Mutating a nanobody against a Thiothrix DUF4129 protein

Target, a DUF4129 domain-containing protein from Thiothrix (possibly a single domain of it): MTPRREREALEHQLYRRFCAALAKRGVLREPGDAPGVFAAQAAEALPAVAGVIREFTQVYEGICYAPSADGQQATRRLKALLGKLR

Starting nanobody: QVQLQESGGGLVQAGGSLRLSCAASGQTFGVYLMGWFRQAPGKEREFVALIQVDTGESYYADSVQGRFTISRDNAETTVYLQMNSLKPEDTAVYYCAASPSKRYIPVGFLAYWGQGTQVTVSS

The predicted pose of the binder on its target:
Amino acid sequence: MTPRREREALEHQLYRRFCAALAKRGVLREPGDAPGVFAAQAAEALPAVAGVIREFTQVYEGICYAPSADGQQATRRLKALLGKLR
Amino acid sequence: QVQLQESGGGLVQAGGSLRLSCAASGQTFGVYLMGWFRQAPGKEREFVALIQVDTGESYYADSVQGRFTISRDNAETTVYLQMNSLKPEDTAVYYCAASPSKRYIPVGFLAYWGQGTQVTVSS
């Protein structure tokens, strides 16, 4: 059976970029970490950007758990927050 | 309980290379991350490179990606930082660190730190 190609939701793509940005600052996500668990540990490790880390995670979780929200506005905010992590 | 001894620092011209070594001794069981940090005058200590002890996977700051390589020897007692294409901006005191955390190396007493070795890159 040929594997089906499935489009990954934009918020999940942005979350992977968020995790990659933190790895470049020396903070690694364990497989299976819930986003809130990882955010708490990352914010502890990187106090200067803790607010950005927490807000990104809150917006991301909001998209995942409240599908009636304005996803376009939320993903726009995720992109802006990623820019602050450089 | 874990002692880290750094070596290999010095003066080098821009474009040159240096290899830093960090020998770990003592009770190294339970150390999951080893890495390098650096601190330039007037700046905060910043992450350079990290290696996971159990997998050998390595991670780098953007500023050194592609120029620096972290590695471990077969006995797993020494970690190296190969620094190529050095720039004056790489001038700093380089610190080796080791941590029981699987996620990051905390600053301060929750991790083990070396004394630092000076790297100076002249233009």

The site centres on the target's Gly26-to-Glu30 loop, with nearby Asp33 and the helical residues Ala23, Lys24, Gln41 and Ala45. All mutations are in the nanobody, numbered sequentially along its chain, and the starting design is the first lead. Plausible as they may be, all structures and binding effects here are computed, not measured.

1. Is Ile105Phe expected to keep, gain or lose binding? Result: a large predicted loss. Ile105, in CDR3, has no steady target contact, and the bulkier variant cannot be placed reliably, so contacts offer no explanation.

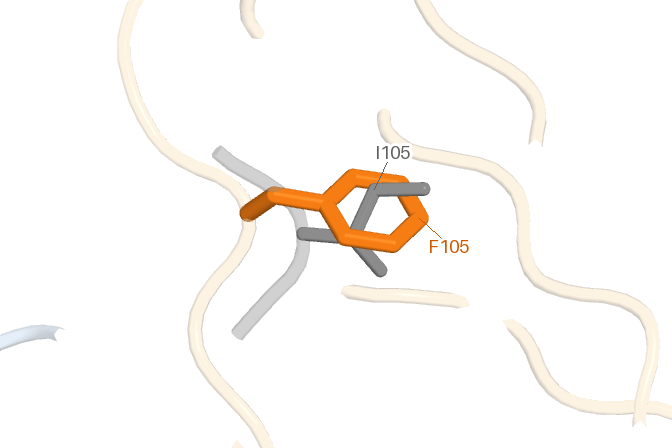
Ile105Phe overlaid on the lead's pose, with no target residue near enough to draw; close-ups show old side chains gray, new ones orange and target residues blue. The close-ups each come from a single predicted structure, whose polar contacts are dashed; only those that persist from model to model count as bonds in the text.

2. What does Tyr59Trp do to affinity? Result: predicted affinity drops sharply. Tyr59, in CDR2, rests against target Ala23 and Leu28. The variant has no dependable pose, perhaps because the larger indole fits that surface poorly.

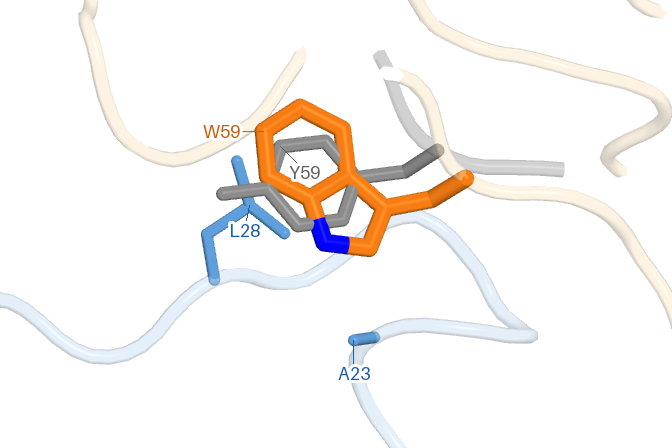
Tyr59Trp with target Ala23 and Leu28.

3. Should I expect Tyr104Val to leave binding intact? Result: no, modelled binding is much worse. The CDR3 tyrosine lies against target Val27 and Ala45. Valine probably cannot span this small hydrophobic patch, and the binding position becomes uncertain.

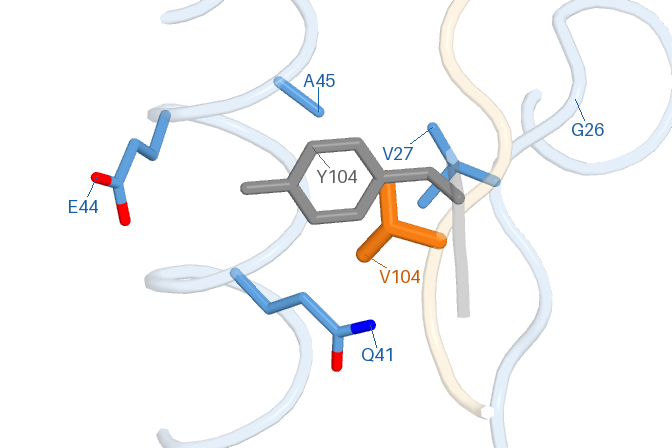
Tyr104Val with target Val27, Gln41 and Ala45.

4. Does Leu50Glu + Arg103Tyr + Tyr104Met strengthen or weaken the complex? Result: it is predicted to weaken it greatly. CDR2's Leu50 touches target Gly26 and Leu28, an unpromising place for a charge. CDR3's Arg103 forms a salt bridge with target Asp33, which tyrosine cannot do, and position 104 loses its ring. No convincing complex emerges, and any of the three could be responsible.

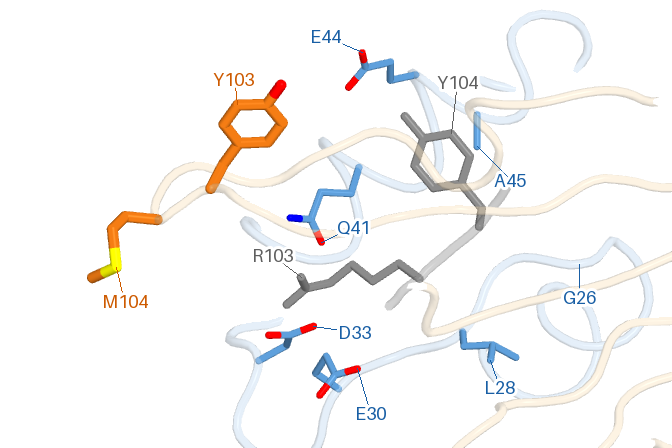
Arg103Tyr and Tyr104Met on the lead's pose, with target Leu28, Asp33, Gln41 and Ala45.

5. Is Gln52Arg + Tyr104Ile + Val107Ala likely to gain or lose binding? Result: it is expected to lose heavily. Gln52, in CDR2, touches target Leu28, while CDR3's Val107 makes no lasting contact. The pose is unresolved; removing the Tyr104 ring is a plausible cause, though not isolated here.

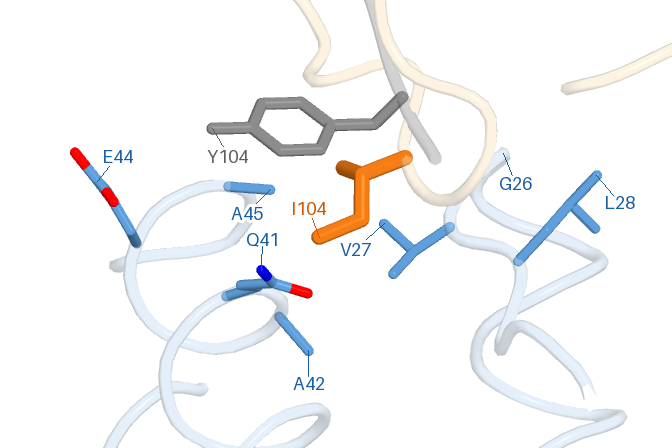
Tyr104Ile with target Val27, Gln41 and Ala45.

6. How does Leu33Asp + Gln52Gly + Arg103Ser affect affinity? Result: computed affinity falls steeply. CDR1's Leu33 only grazes target Leu28. The variant puts a charge near that leucine, deletes the Gln52 side chain beside it, and leaves position 103 probably too short to reach target Asp33. It finds no reliable placement.

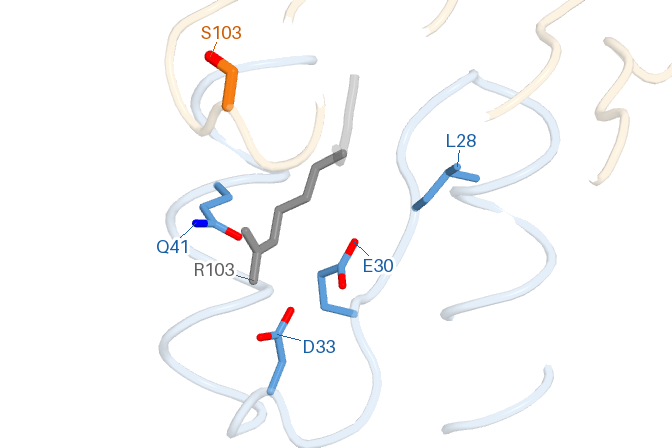
Arg103Ser on the lead's pose, with target Leu28, Glu30, Asp33 and Gln41.

7. Should Asp54Ser + Lys102Arg + Tyr104Val change binding? Result: yes, much for the worse in the prediction. CDR2's Asp54 has no stable contact, and CDR3's Lys102 lies against target Glu30, where arginine would preserve the charge. The pose is uncertain, and Tyr104Val, damaging alone, could account for that.

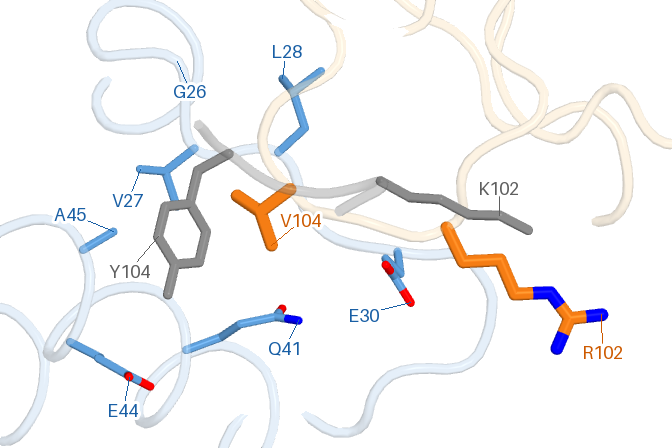
Tyr104Val and Lys102Arg with target Val27, Glu30 and Ala45.

8. Does Gln52Arg + Ile105Phe + Pro106Ile strengthen or weaken the complex? Result: it strengthens the modelled complex greatly, and becomes the current lead. Arg52 keeps glutamine's contact with target Leu28, adding a hydrogen bond to the target's Arg29 backbone and a salt bridge to its Glu30. CDR3 positions 105 and 106, previously without steady contacts, now engage target Gly26: Phe105 through a backbone-to-backbone hydrogen bond, Ile106 through packing.

Elsewhere, Leu33 settles against target Leu28 and Arg103 gains another hydrogen bond to that residue's backbone. Framework Phe47 leaves target Arg25 and Gly26, and Leu50 also leaves Gly26. No single mutation can take the credit: Ile105Phe alone and Gln52Arg with other partners both fare badly, so context appears to matter.

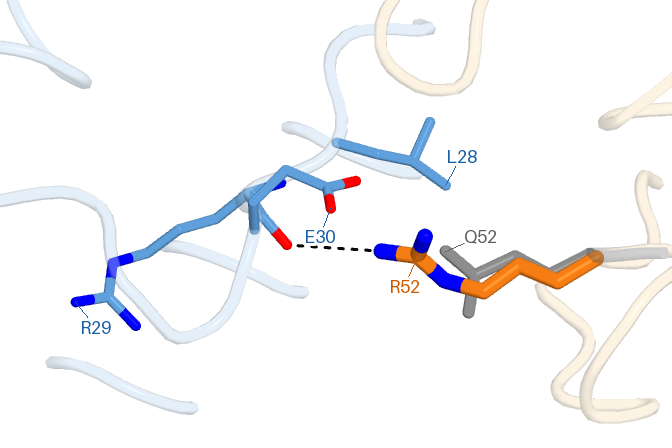
Gln52Arg with target Leu28, Arg29 and Glu30, the old binder overlaid on the new pose.

9. Is Arg52Lys + Tyr59Val + Phe105Tyr expected to keep, gain or lose binding? Result: a severe predicted loss. Lysine retains the charge but may not bond to both Arg29 and Glu30 of the target. Valine shrinks the side chain resting on target Ala23, and position 105 gains a hydroxyl. Without a trustworthy pose, these effects cannot be separated.

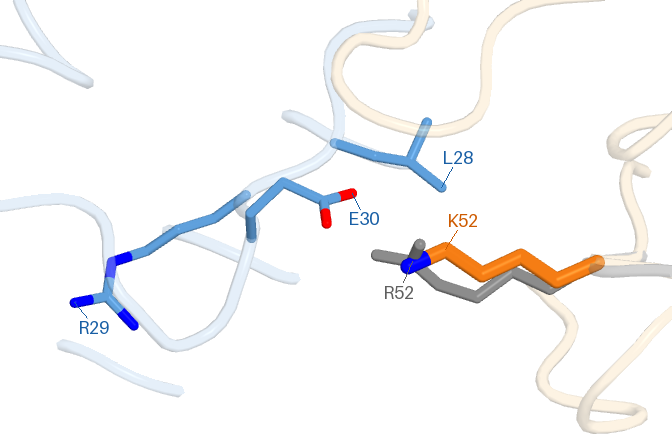
Arg52Lys on the lead's pose, with target Leu28, Arg29 and Glu30.

10. What does Leu33Ala + Tyr59Asp + Tyr104His do to affinity? Result: it lowers predicted affinity drastically. The original side chains cover target Leu28, Ala23 and the Val27/Ala45 patch, respectively. Smaller or more polar replacements plausibly suit these nonpolar surfaces less well, and no clear binding mode remains.

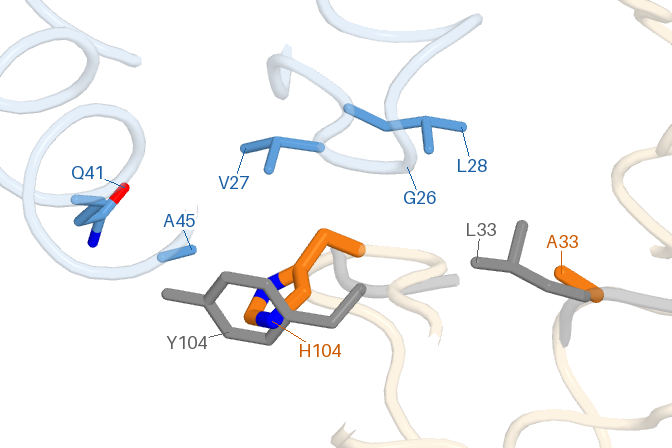
Tyr104His and Leu33Ala on the lead's pose, with target Val27, Leu28 and Ala45.

11. Should I expect Arg103Lys + Tyr104Phe + Phe109Ser to leave binding intact? Result: no, it is predicted to worsen, though not drastically. Lys103 preserves the bonds to target Asp33 and Gln41 and touches Glu30, but keeps only the main-chain hydrogen bond to Leu28. Phe104 still covers target Val27 and Ala45, while Ser109, in CDR3, gives up a faint contact with Ala45. Retaining the charge and the ring may be what preserves the pose.

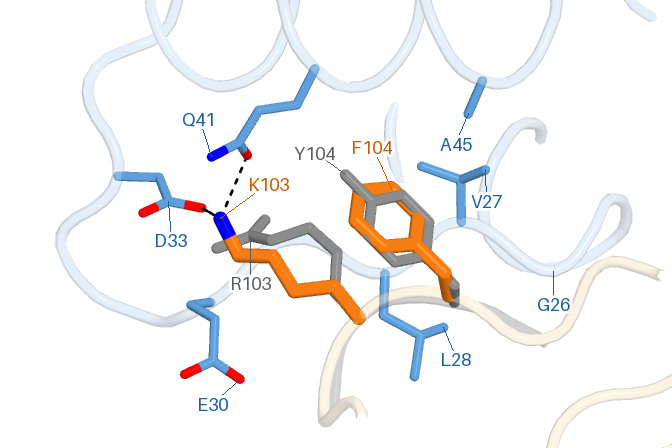
Arg103Lys and Tyr104Phe with target Val27, Leu28, Asp33, Gln41 and Ala45.

12. Does Leu33Ile strengthen or weaken the complex? Result: it strengthens the computed complex, and this variant becomes the current lead. Both isomers sit against target Leu28, so the contacts do not explain the gain. Isoleucine's branching may simply fit better.

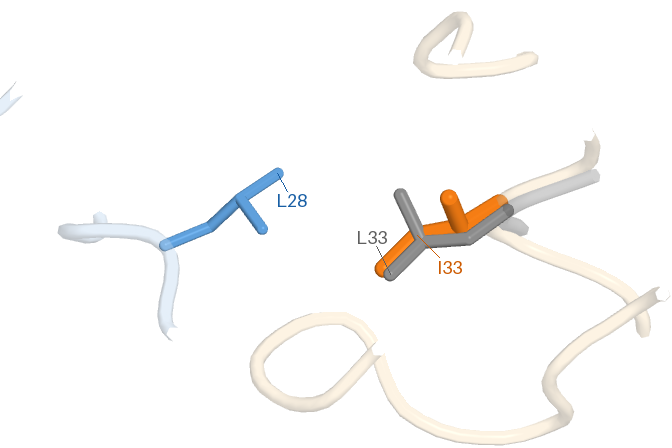
Leu33Ile with target Leu28.

13. Is Arg103Thr likely to keep, gain or lose binding? Result: it is expected to lose a great deal. Threonine retains the main-chain hydrogen bond with target Leu28, but loses the second bond to that backbone, the Asp33 salt bridge and the Gln41 contacts. Tyr104 now touches target Gln41, apparently without compensating. Arginine's reach and charge seem important.

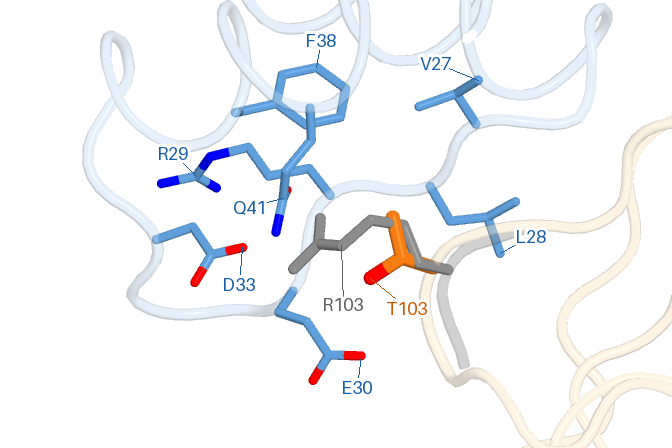
Arg103Thr with target Leu28, Glu30, Asp33 and Gln41.

14. What does Ile106Thr do to affinity? Result: modelled affinity is far lower. Threonine still touches target Gly26, so no lost contact accounts for this. A smaller, polar side chain may cover the exposed glycine less favorably.

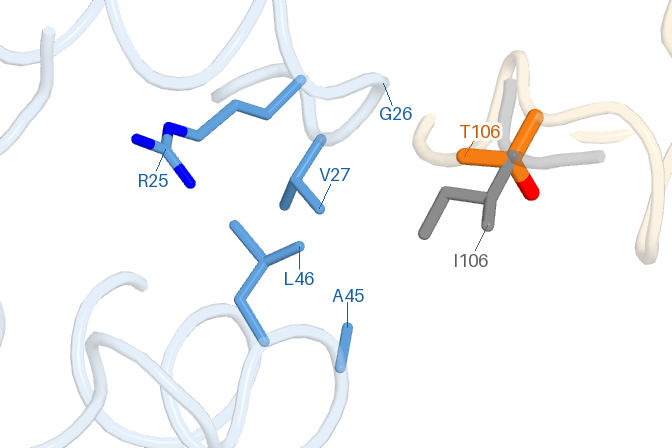
Ile106Thr with target Gly26, Val27, Ala45 and Leu46.

15. Should Lys102Arg + Phe105Ile + Phe109Ser change binding? Result: yes, predicted binding deteriorates badly. In the current lead, these positions meet target Glu30, Gly26 and Ala45, respectively. The variant cannot be positioned with confidence. Removing two rings might reshape CDR3, but the cause is not isolated.

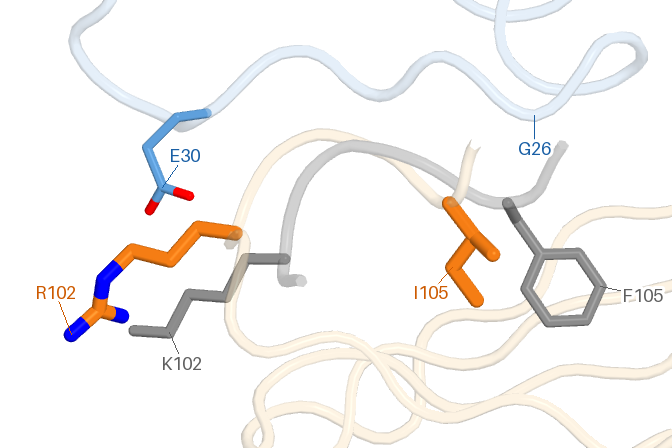
Lys102Arg and Phe105Ile with target Gly26 and Glu30.

16. Does Arg52Val + Tyr104Met + Phe105Ser strengthen or weaken the complex? Result: a major weakening is predicted. Valine cannot reproduce arginine's bonds to target Arg29 and Glu30, methionine replaces the ring over target Val27 and Ala45, and serine could alter the backbone that meets target Gly26. No reliable pose shows which matters most.

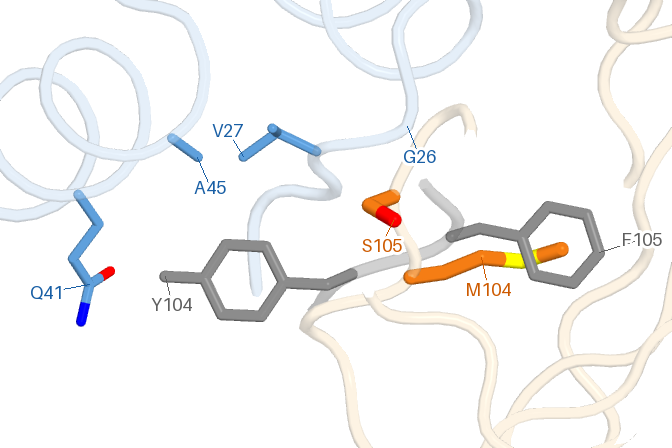
Tyr104Met and Phe105Ser on the lead's pose, with target Gly26, Val27 and Ala45.

The best design is variant 12, carrying Leu33Ile + Gln52Arg + Ile105Phe + Pro106Ile. It has a confidently modelled interface and is predicted to bind far better than the start.

Final sequence: QVQLQESGGGLVQAGGSLRLSCAASGQTFGVYIMGWFRQAPGKEREFVALIRVDTGESYYADSVQGRFTISRDNAETTVYLQMNSLKPEDTAVYYCAASPSKRYFIVGFLAYWGQGTQVTVSS

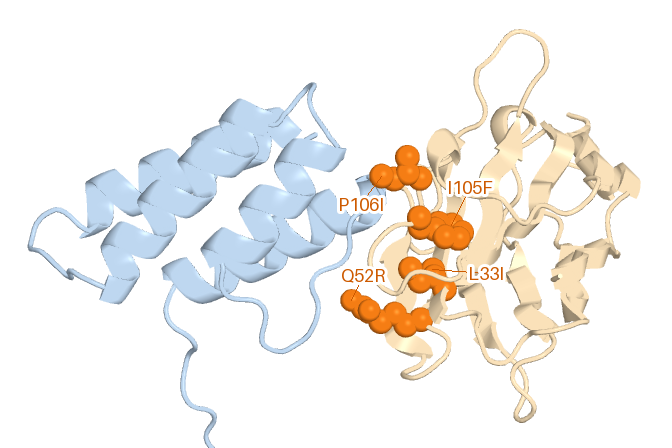
The final complex, target pale blue and nanobody pale orange, with side chains changed from the start as orange spheres.

What does this target want? The predictions favor a binder that hydrogen-bonds to the backbone of its Gly26-to-Arg29 stretch and surrounds it with nonpolar side chains. Ile33 and Leu50 flank target Leu28, Ile106 covers target Gly26, and Tyr59 rests on target Ala20 and Ala23. Position 104 appears to need a large aromatic ring over target Val27 and Ala45, with Phe109 alongside. Phe105 is favored only in combination with Arg52 and Ile106.

They also favor long, positive side chains facing the target's acids: Arg103 for Asp33, also bonding to Gln41 and the Leu28 backbone, and Arg52 for Glu30. Framework Asp62 pairs with target Lys24 and Arg86, though no variant tests it. The changes to avoid, by prediction, are a short side chain at 103, loss of the ring at 104, threonine at 106 and tryptophan at 59.